Substitutions in an antibody Fv against a bacterial DUF4911 domain-containing protein

The target is a DUF4911 domain-containing protein from bacteria: MQVLPEECSVRNYLIDPYQIHYLRFIIEAYPGMAVVSTVDSTLGLVSIAVAPGCESDILQILEAERETLKLSEVDLNS

The starting Fv, numbered sequentially along each chain, is: VH: EVQLVESGGGLVQPGGSLRLSCAASGLTISDYYMSWVRQAPGKGLEWVSVFAPDGSTNNADSVKGRFTISRDNSKNTLYLQMNSLRAEDTAVYYCARGTGNVGMGVWGQGTTVTVSS VL: DIQMTQSPSSLSASVGDRVTITCRASQSSSSVINWYQQKPGKAPKLLIYAGEWLESGVPSRFSGSGSGTDFTLTISSLQPEDFAIYYCQESDLNTYLYTFGPGTKVDIK

Predicted complex (target, then binder):
């Protein structure tokens, strides 16, 4: 599904690089909620585009996996 | 078991050149962000240069145009070519491997560069 | 011309004390903060990465917190082996620019 610019929210995260495939796996278990893009696989830098109305669900999932992922939210825009 | 070993330091006159080497074992340097960090006597740490896995590089402004970082994957070795050396380049030079979340988690013991007349 | 600050520049503390070191980053958005310990004659050692995550093998008495431009390293109960200089370090994820703070020396009282 193509994401319209003003309807999706984008959040950027640093995670354990070895867990990028795991993050994709958990997010893809919920079709239509979000899209994970790898920005830099060596750093573990990922971008998650979240569908409108799914933010609270995605954040809850990420909080539950926070320790496993070693997740830190970052801002890549200037 | 993971180890970085710097070499090539020494005494050099201002305007001279040196090439530092960082030999890695227990890790494949092409998989990581690799940096040079220096420390002048009695002073703090100063980042110098980085080599990314994709081959991109960046240098601190203080050394830009004079220092060149390079990598030889077949020898698993990182290099720092230092030209037009100045007294303020006198320091211990460390090689460091980036941890996956942007920290520098593996460090060598350092090699000393002294720029003096 | 990026500048980081650390406070205090030095401190004296007793074994068992709670020690807090602060760092002000030069940028607020695209950077992450790491913390290092350095003992005399030794290479730096990574303690905390990306603001809060403990590097493997680092004792749990070390913790990191903060956001935006203000970051804190805390040692909950200072041990004899913790007397060292502590550096914060900013990594800019967009430009691959790396900056160390000036350091904080922790001495035994």
């Amino acid at each position: 599904m193509q994401v319209l610019p003003e309807e999706c929210s984008v959040r950027n995260y640093l995670i354990d690089p070895y867990q990028i495939h795991y993050l994709r796996f958990i997010i893809e278990a919920y079709p239509g909620m979000a899209v994970v893009s790898t920005v830099d696989s060596t750093l573990g830098l990922v971008s998650i585009a979240v569908a409108p109305g799914c933010e609270s669900d995605i954040l809850q999932i990420l909080e539950a996996e926070r320790e496993t992922l070693k997740l830190s939210e970052v801002d890549l825009n200037s | 078991e993971v180890q970085l070993v710097e070499s090539g330091g020494g005494l050099v006159q201002p305007g001279g050149s040196l090439r530092l080497s960082c030999a890695a074992s227990g890790l494949t340097i092409s998989d990581y962000y690799m940096s040079w960090v220096r420390q002048a006597p009695g002073k703090g740490l100063e980042w110098v240069s980085v080599f990314a896995p994709d081959g991109s590089t960046n240098n601190a402004d203080s050394v830009k145009g004079r220092f060149t970082i390079s990598r030889d994957n077949s020898k698993n070795t990182l290099y720092l070519q230092m030209n037009s050396l100045r007294a303020e380049d006198t320091a211990v030079y460390y090689c460091a491997r980036g941890t996956g979340n942007v920290g520098m988690g593996v460090w060598g013991q350092g090699t000393t560069v002294t720029v003096s007349s | 011309d990026i500048q980081m600050t650390q406070s205090p520049s030095s401190l004296s503390a007793s074994v068992g004390d709670r020690v807090t070191i602060t760092c002000r980053a030069s940028q607020s958005s695209s950077s992450v903060i790491n913390w290092y310990q350095q003992k005399p004659g030794k290479a730096p050692k990574l303690l905390i990465y990306a603001g809060e995550w403990l590097e493997s093998g680092v004792p749990s008495r070390f913790s990191g917190s903060g956001s935006g431009t203000d970051f804190t390293l805390t040692i909950s109960s200072l041990q004899p082996e913790d007397f060292a200089i502590y550096y914060c370090q900013e990594s800019d994820l967009n430009t691959y620019l790396y900056t160390f703070g000036p350091g904080t020396k922790v001495d035994i009282k």

The structures and binding effects below come from computer prediction, so treat them as informed guesses rather than measurements.

1. Heavy-chain Asp31 to Glu (CDR-H1) with light-chain Tyr49 to Arg (framework) is compared with the starting design, our first template, and predicted binding is worse. Asp31 only grazes target Thr42, while Glu31 hydrogen bonds to it through its own backbone, but heavy-chain Tyr33 stops packing against target Asp40. Arg49, like the tyrosine, just brushes target Lys70. Bringing positive charge near a lysine may hurt, though neither substitution is tested alone.

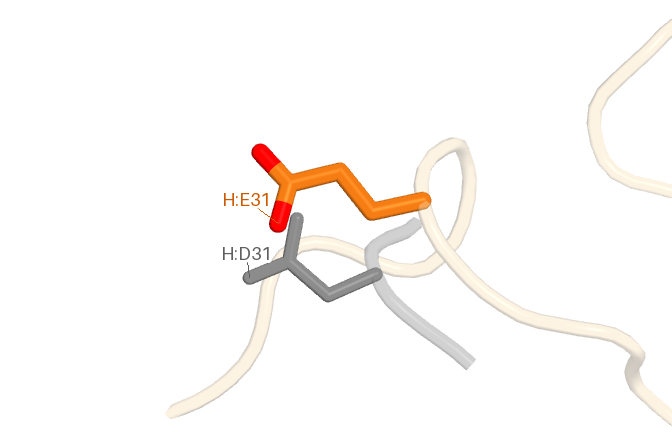
Heavy-chain Asp31 to Glu, with the old side chain gray and the new one orange; target residues, blue in the close-ups, are too distant to be drawn here. The close-ups each come from a single predicted structure, whose polar contacts are dashed; the description keeps to bonds found in a majority of the models.

2. Heavy-chain Asp31 to Ser with light-chain Val32 to Ile (CDR-L1): predicted binding holds steady. Ser31 stays at the fringe of target Thr42. Ile32 keeps the valine's contact with target Leu14 and also reaches Val74. A larger aliphatic group suits that nonpolar patch, but the pair brings no net gain, so the template stays.

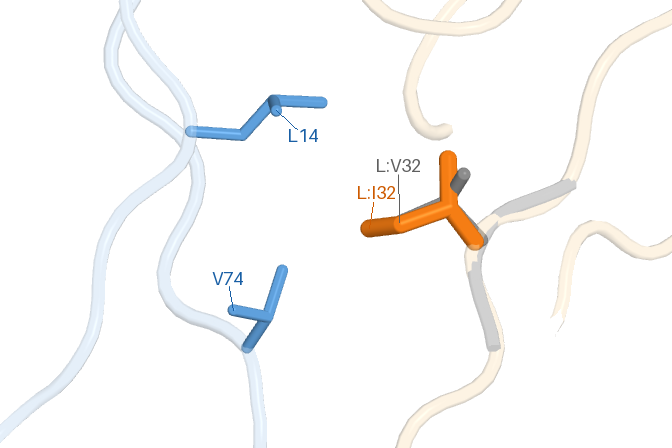
Light-chain Val32 to Ile, with target Leu14 and Val74.

3. Light-chain Ser29 to Asp (CDR-L1) is set against the template, and its modelled binding is about the same. The serine rests against target Asp75, so the mutant puts like charges close together. You might expect a penalty, but this loop position may be exposed enough for water to screen the repulsion. Ser29 is kept.

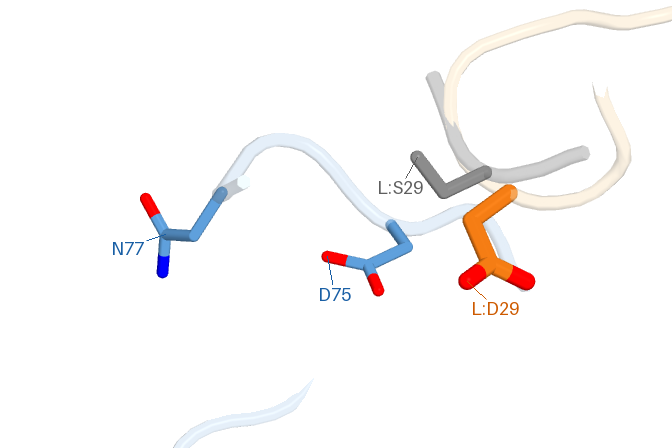
Light-chain Ser29 to Asp, with target Asp75 and Asn77.

4. The light-chain Asn94 to Asp mutant (CDR-L3) is predicted to bind far worse. Asn94 hydrogen bonds to the backbone of target Leu76, and the mutant cannot be placed reliably on the target. Aspartate has nearly the same shape, but lacks the amide NH2 and carries a charge. It probably cannot donate the bond, and may also be repelled by this acidic stretch of the target.

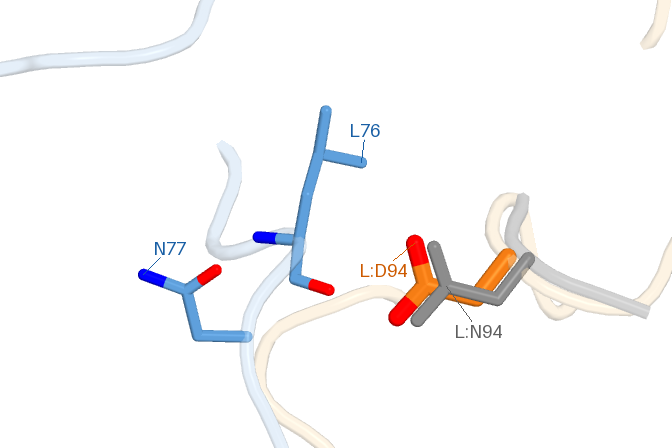
Light-chain Asn94 to Asp laid onto the earlier design's pose, with target Leu76 and Asn77.

5. Light-chain Tyr96 to His (CDR-L3): predicted binding improves, and this becomes the template. The tyrosine skims target Asp40, whereas the smaller histidine skims target Leu43. Both contacts are marginal and do not explain the gain.

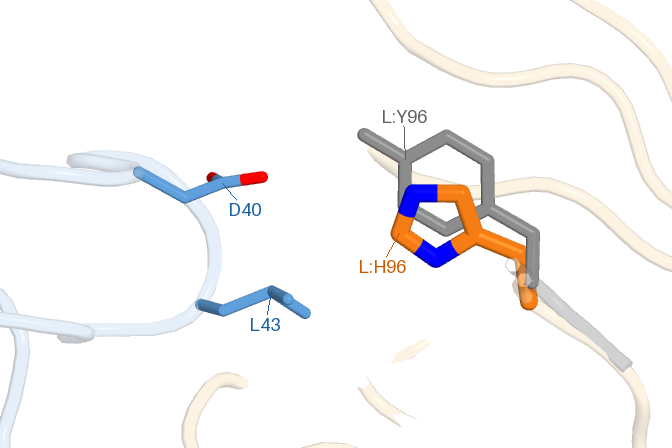
Light-chain Tyr96 to His, with target Asp40 and Leu43.

6. Heavy-chain Asp31 to Gly with light-chain Glu52 to Asp (CDR-L2) is set against the new template, and its computed binding is weaker. Gly31 gains a backbone hydrogen bond to target Thr42, Asp52 preserves the glutamate's salt bridge with target Arg66, and light-chain Ser29 picks up a bond to the backbone of target Asn77. Nothing there accounts for the drop. A shorter acid could strain the bridge, or glycine could loosen CDR-H1, but both are guesses.

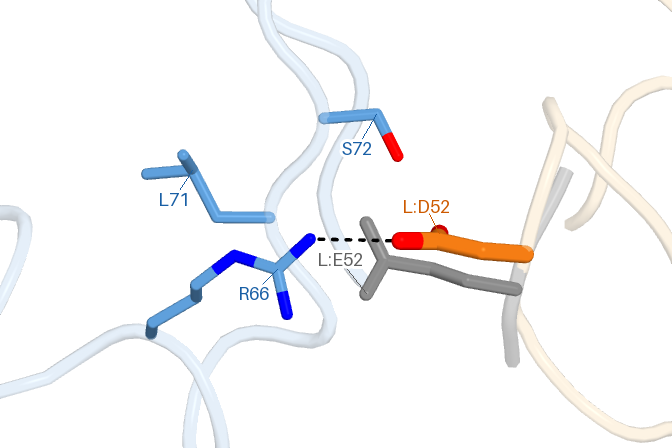
Light-chain Glu52 to Asp, with target Arg66, Leu71 and Ser72.

7. The mutant combining light-chain Ser29 to Ile and Leu93 to Tyr (CDR-L3) is predicted to bind far worse, and no dependable binding arrangement emerges. In the template, Ser29 lightly touches target Asp75 and Ser78, while Leu93 nestles among target Leu14, Leu45, Val74 and Leu76. A rigid ring with a polar tip may fit that hydrophobic cluster poorly, although the isoleucine could also contribute.

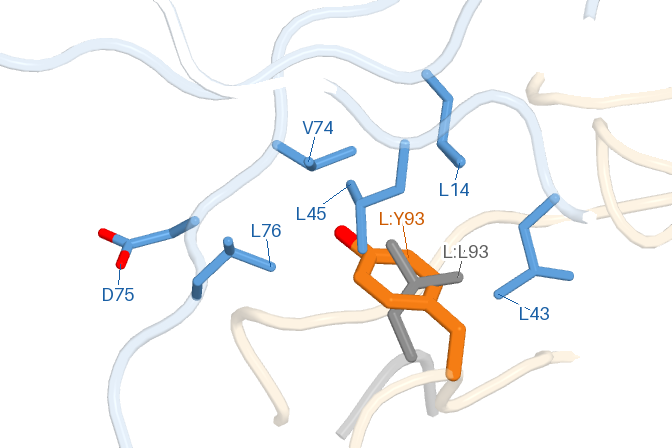
Light-chain Leu93 to Tyr, with target Leu14, Leu43, Leu45, Val74, Asp75 and Leu76.

8. Heavy-chain Asn101 to Tyr (CDR-H3): predicted binding deteriorates. The asparagine makes glancing contact with target Leu14, Pro17 and Leu43, and the tyrosine retains only the one with Leu43. In this version of the loop, the large ring apparently finds nowhere to settle. The template is unchanged.

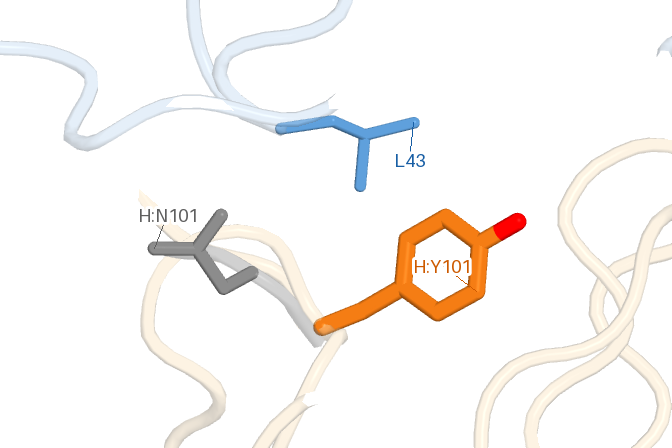
Heavy-chain Asn101 to Tyr near target Leu43, with the old binder laid onto the new pose.

9. Light-chain Ser28 to Glu (CDR-L1) with light-chain Asn94 to Gly is set against the template, and its modelled binding is inferior. Position 28 has no consistent target contact either way, while Gly94 gives up the hydrogen bond to the backbone of target Leu76. That loss is the likelier cause, and it agrees with mutant 4, where the amide is also missing.

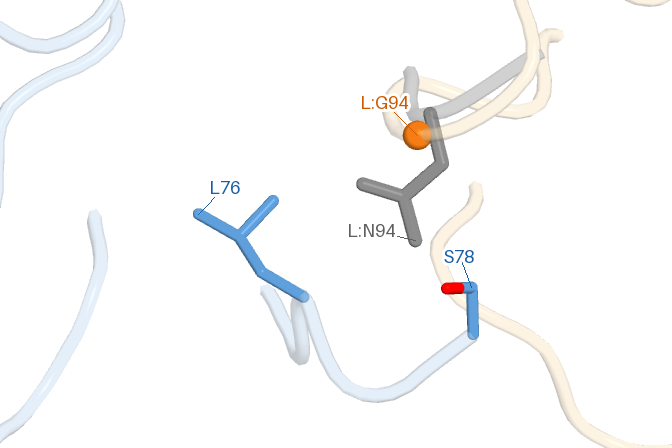
Light-chain Asn94 to Gly, with target Leu76 and Ser78.

10. The mutant with heavy-chain Gly100 to Leu (CDR-H3) and light-chain Leu93 to Phe is predicted to bind far worse. Gly100 lies loosely beside target Pro17, Thr42 and Leu43, whereas Leu100 leans on Pro17 and Tyr18. Phe93 meets the same hydrophobic cluster as the leucine. The contacts show no obvious failure, so crowding at either site is only a possibility. Both mutants with an aromatic at 93 fare badly, but each carries another substitution.

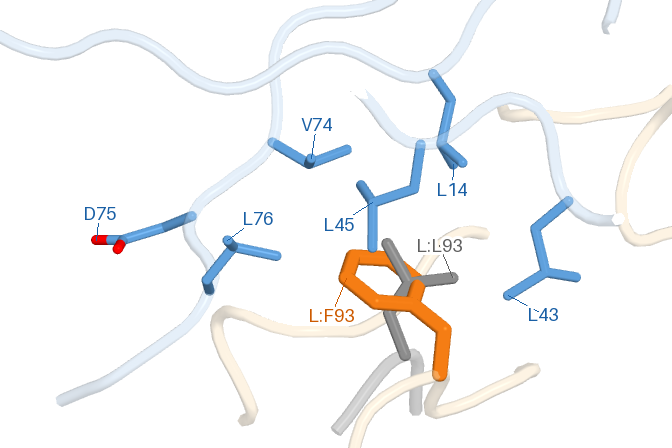
Light-chain Leu93 to Phe, with target Leu14, Leu43, Leu45, Val74, Asp75 and Leu76.

11. Light-chain Trp53 to Glu (CDR-L2): predicted binding deteriorates sharply. The tryptophan lies across target Arg66, Glu67, Lys70 and Leu71, and hydrogen bonds to Ser72 and the backbones of Lys70 and Leu71. With glutamate, the position of the Fv becomes uncertain. Nearby positive charges might seem to invite an acid, but this site appears to need the indole's broad surface and hydrogen-bond donor.

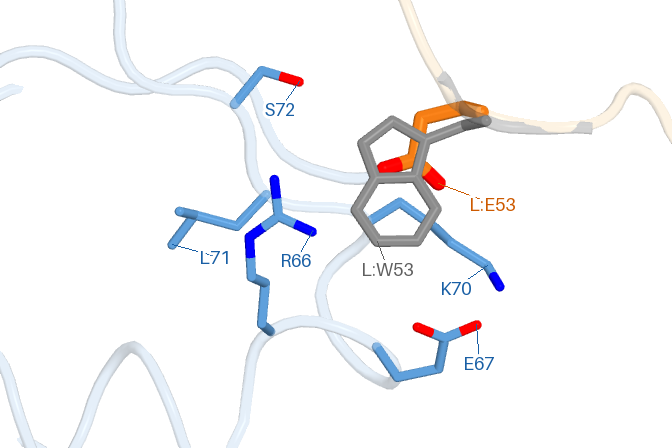
Light-chain Trp53 to Glu laid onto the earlier design's pose, with target Arg66, Glu67, Lys70, Leu71 and Ser72.

12. Heavy-chain Pro53 to Ala (CDR-H2) with light-chain Ser29 to Arg is set against the template, and its computed binding is essentially unchanged. Alanine sits against target Thr42 as proline does. Arg29 loses the serine's faint contacts and forms no steady salt bridge with target Asp75, although light-chain Ser30 gains a bond to that residue's backbone. Together with mutant 3, this suggests charge matters little at 29. Neither substitution is kept.

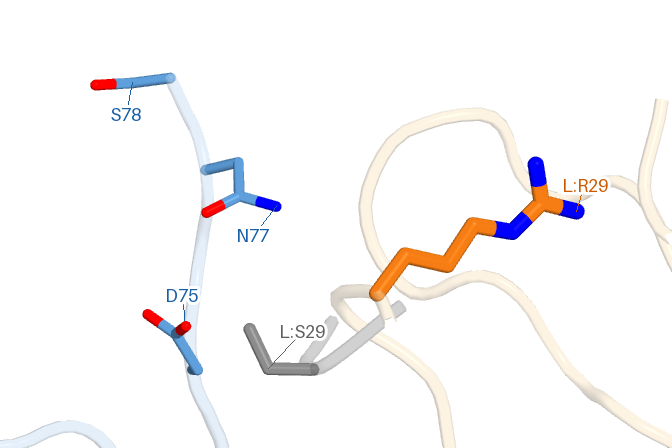
Light-chain Ser29 to Arg, with target Asp75, Asn77 and Ser78.

13. The mutant with heavy-chain Gly98 to Ile and Asn101 to Tyr, both in CDR-H3, is predicted to bind far better and becomes the template. Ile98 only brushes target Thr42 and Leu43, where glycine makes no steady contact. Unlike the loosely engaged asparagine, Tyr101 now fits against target Leu14, Ile15, Asp16 and Lys70, hydrogen bonds to the backbones of Asp16, Leu69 and Lys70, and pairs its own backbone with that of Leu43. Heavy-chain Asp31 gains a backbone bond to target Thr42, while heavy-chain Pro53 lets go of Thr42 and light-chain Trp53 of target Leu71. Since Tyr101 alone does worse in mutant 8, Ile98 plausibly shapes the loop so the ring can seat. Ile98 is not tested alone.

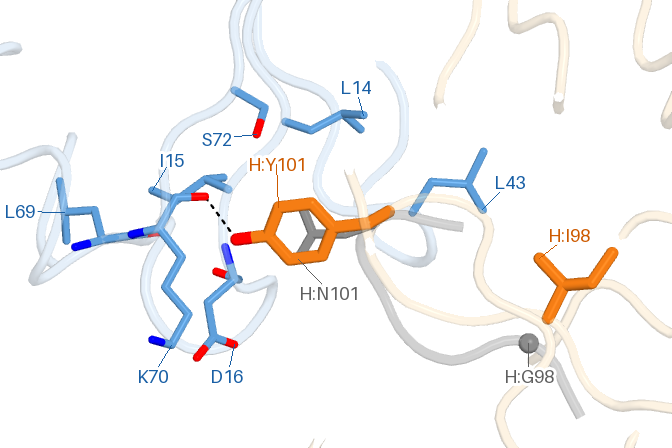
Heavy-chain Asn101 to Tyr and Gly98 to Ile, with target Leu14, Ile15, Asp16, Leu43, Leu69, Lys70 and Ser72.

14. Heavy-chain Gly100 to Ser with heavy-chain Tyr101 to Lys: predicted binding falls below the template's. Ser100 presses on target Pro17 but loses the light contacts with Thr42 and Leu43. Lys101 keeps much of the tyrosine's packing and its bonds to target Leu43 and Lys70, but loses Asp16 and Leu69. Heavy-chain Pro53 regains target Thr42 and light-chain Ser29 bonds to target Asn77, while light-chain Trp53 loses its bond to target Lys70 and light-chain Leu93 leaves target Leu45. A flexible lysine probably fills the site less well than the ring, though Ser100 may share the blame.

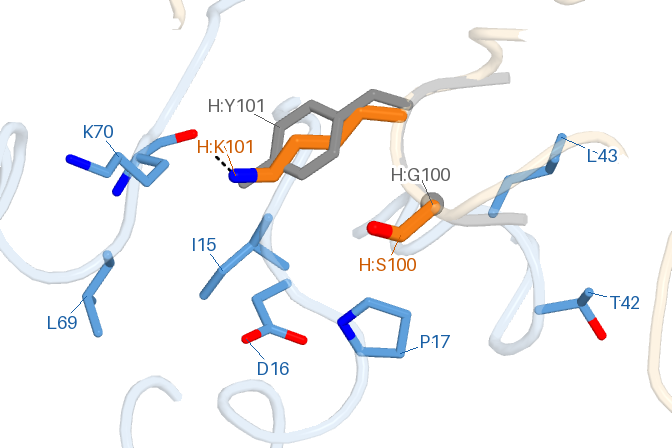
Heavy-chain Tyr101 to Lys and Gly100 to Ser, with target Ile15, Asp16, Pro17, Thr42, Leu43, Leu69 and Lys70.

15. Heavy-chain Thr99 to Ala with Val102 to Tyr, both in CDR-H3, is set against the template, and its modelled binding is superior, so both are kept. Position 99 still just grazes target Thr42 and Leu43. Tyr102 covers target Leu14 as well as the Leu43 that valine touches. Heavy-chain Tyr32 replaces Tyr33 against target Thr42. At the backbone of target Asp75, light-chain Ser30 gains a bond as Ser29 loses one, and heavy-chain Tyr101 drops its bond to target Leu69. Wider hydrophobic coverage is a plausible reason for the gain, but the alanine may help too.

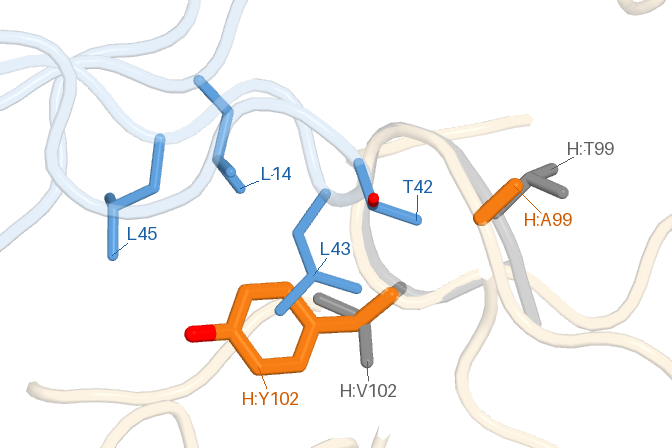
Heavy-chain Val102 to Tyr and Thr99 to Ala, with target Leu14, Thr42, Leu43 and Leu45.

Mutant 15 is the best design overall, with a confidently modelled interface and far better predicted binding than the start. It carries light-chain His96 and heavy-chain Ile98, Ala99, Tyr101 and Tyr102.

Its sequence is: VH: EVQLVESGGGLVQPGGSLRLSCAASGLTISDYYMSWVRQAPGKGLEWVSVFAPDGSTNNADSVKGRFTISRDNSKNTLYLQMNSLRAEDTAVYYCARIAGYYGMGVWGQGTTVTVSS VL: DIQMTQSPSSLSASVGDRVTITCRASQSSSSVINWYQQKPGKAPKLLIYAGEWLESGVPSRFSGSGSGTDFTLTISSLQPEDFAIYYCQESDLNTHLYTFGPGTKVDIK

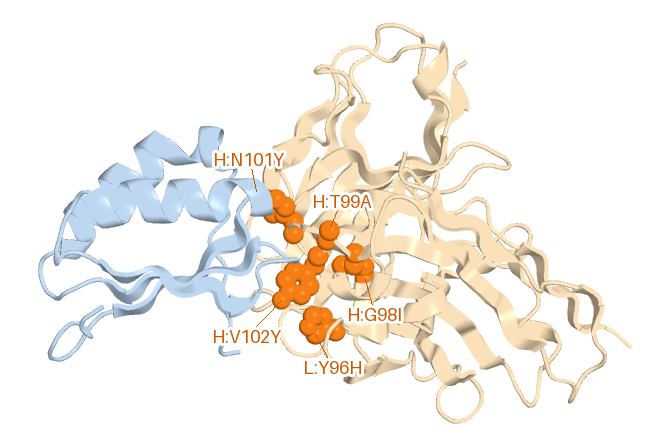
The whole final complex, with the target pale blue, the binder pale orange and the side chains that differ from the start as orange spheres.

For this target, the predictions favor covering the hydrophobic surface around Leu14 and Leu43 while hydrogen bonding to the nearby exposed backbone. On the heavy chain, that means Tyr101 together with Ile98, and Tyr102, tested only alongside Ala99. Glycine looks safest at heavy-chain 100, where its backbone bonds to that of target Thr42. Heavy-chain Tyr33 adds a hydrogen bond to target Asp40.

On the light chain, the predictions favor Trp53 across the target's Arg66 to Ser72 stretch, Glu52 opposite target Arg66, aliphatic Leu93 against target Val74 and Leu76, and the Asn94 amide at the Leu76 backbone. Histidine is preferred to tyrosine at 96, for unclear reasons, and 29 tolerates either charge. Avoid acids at light-chain 53 and 94, and be wary of aromatics at light-chain 93, a side chain at heavy-chain 100, or heavy-chain Tyr101 without Ile98.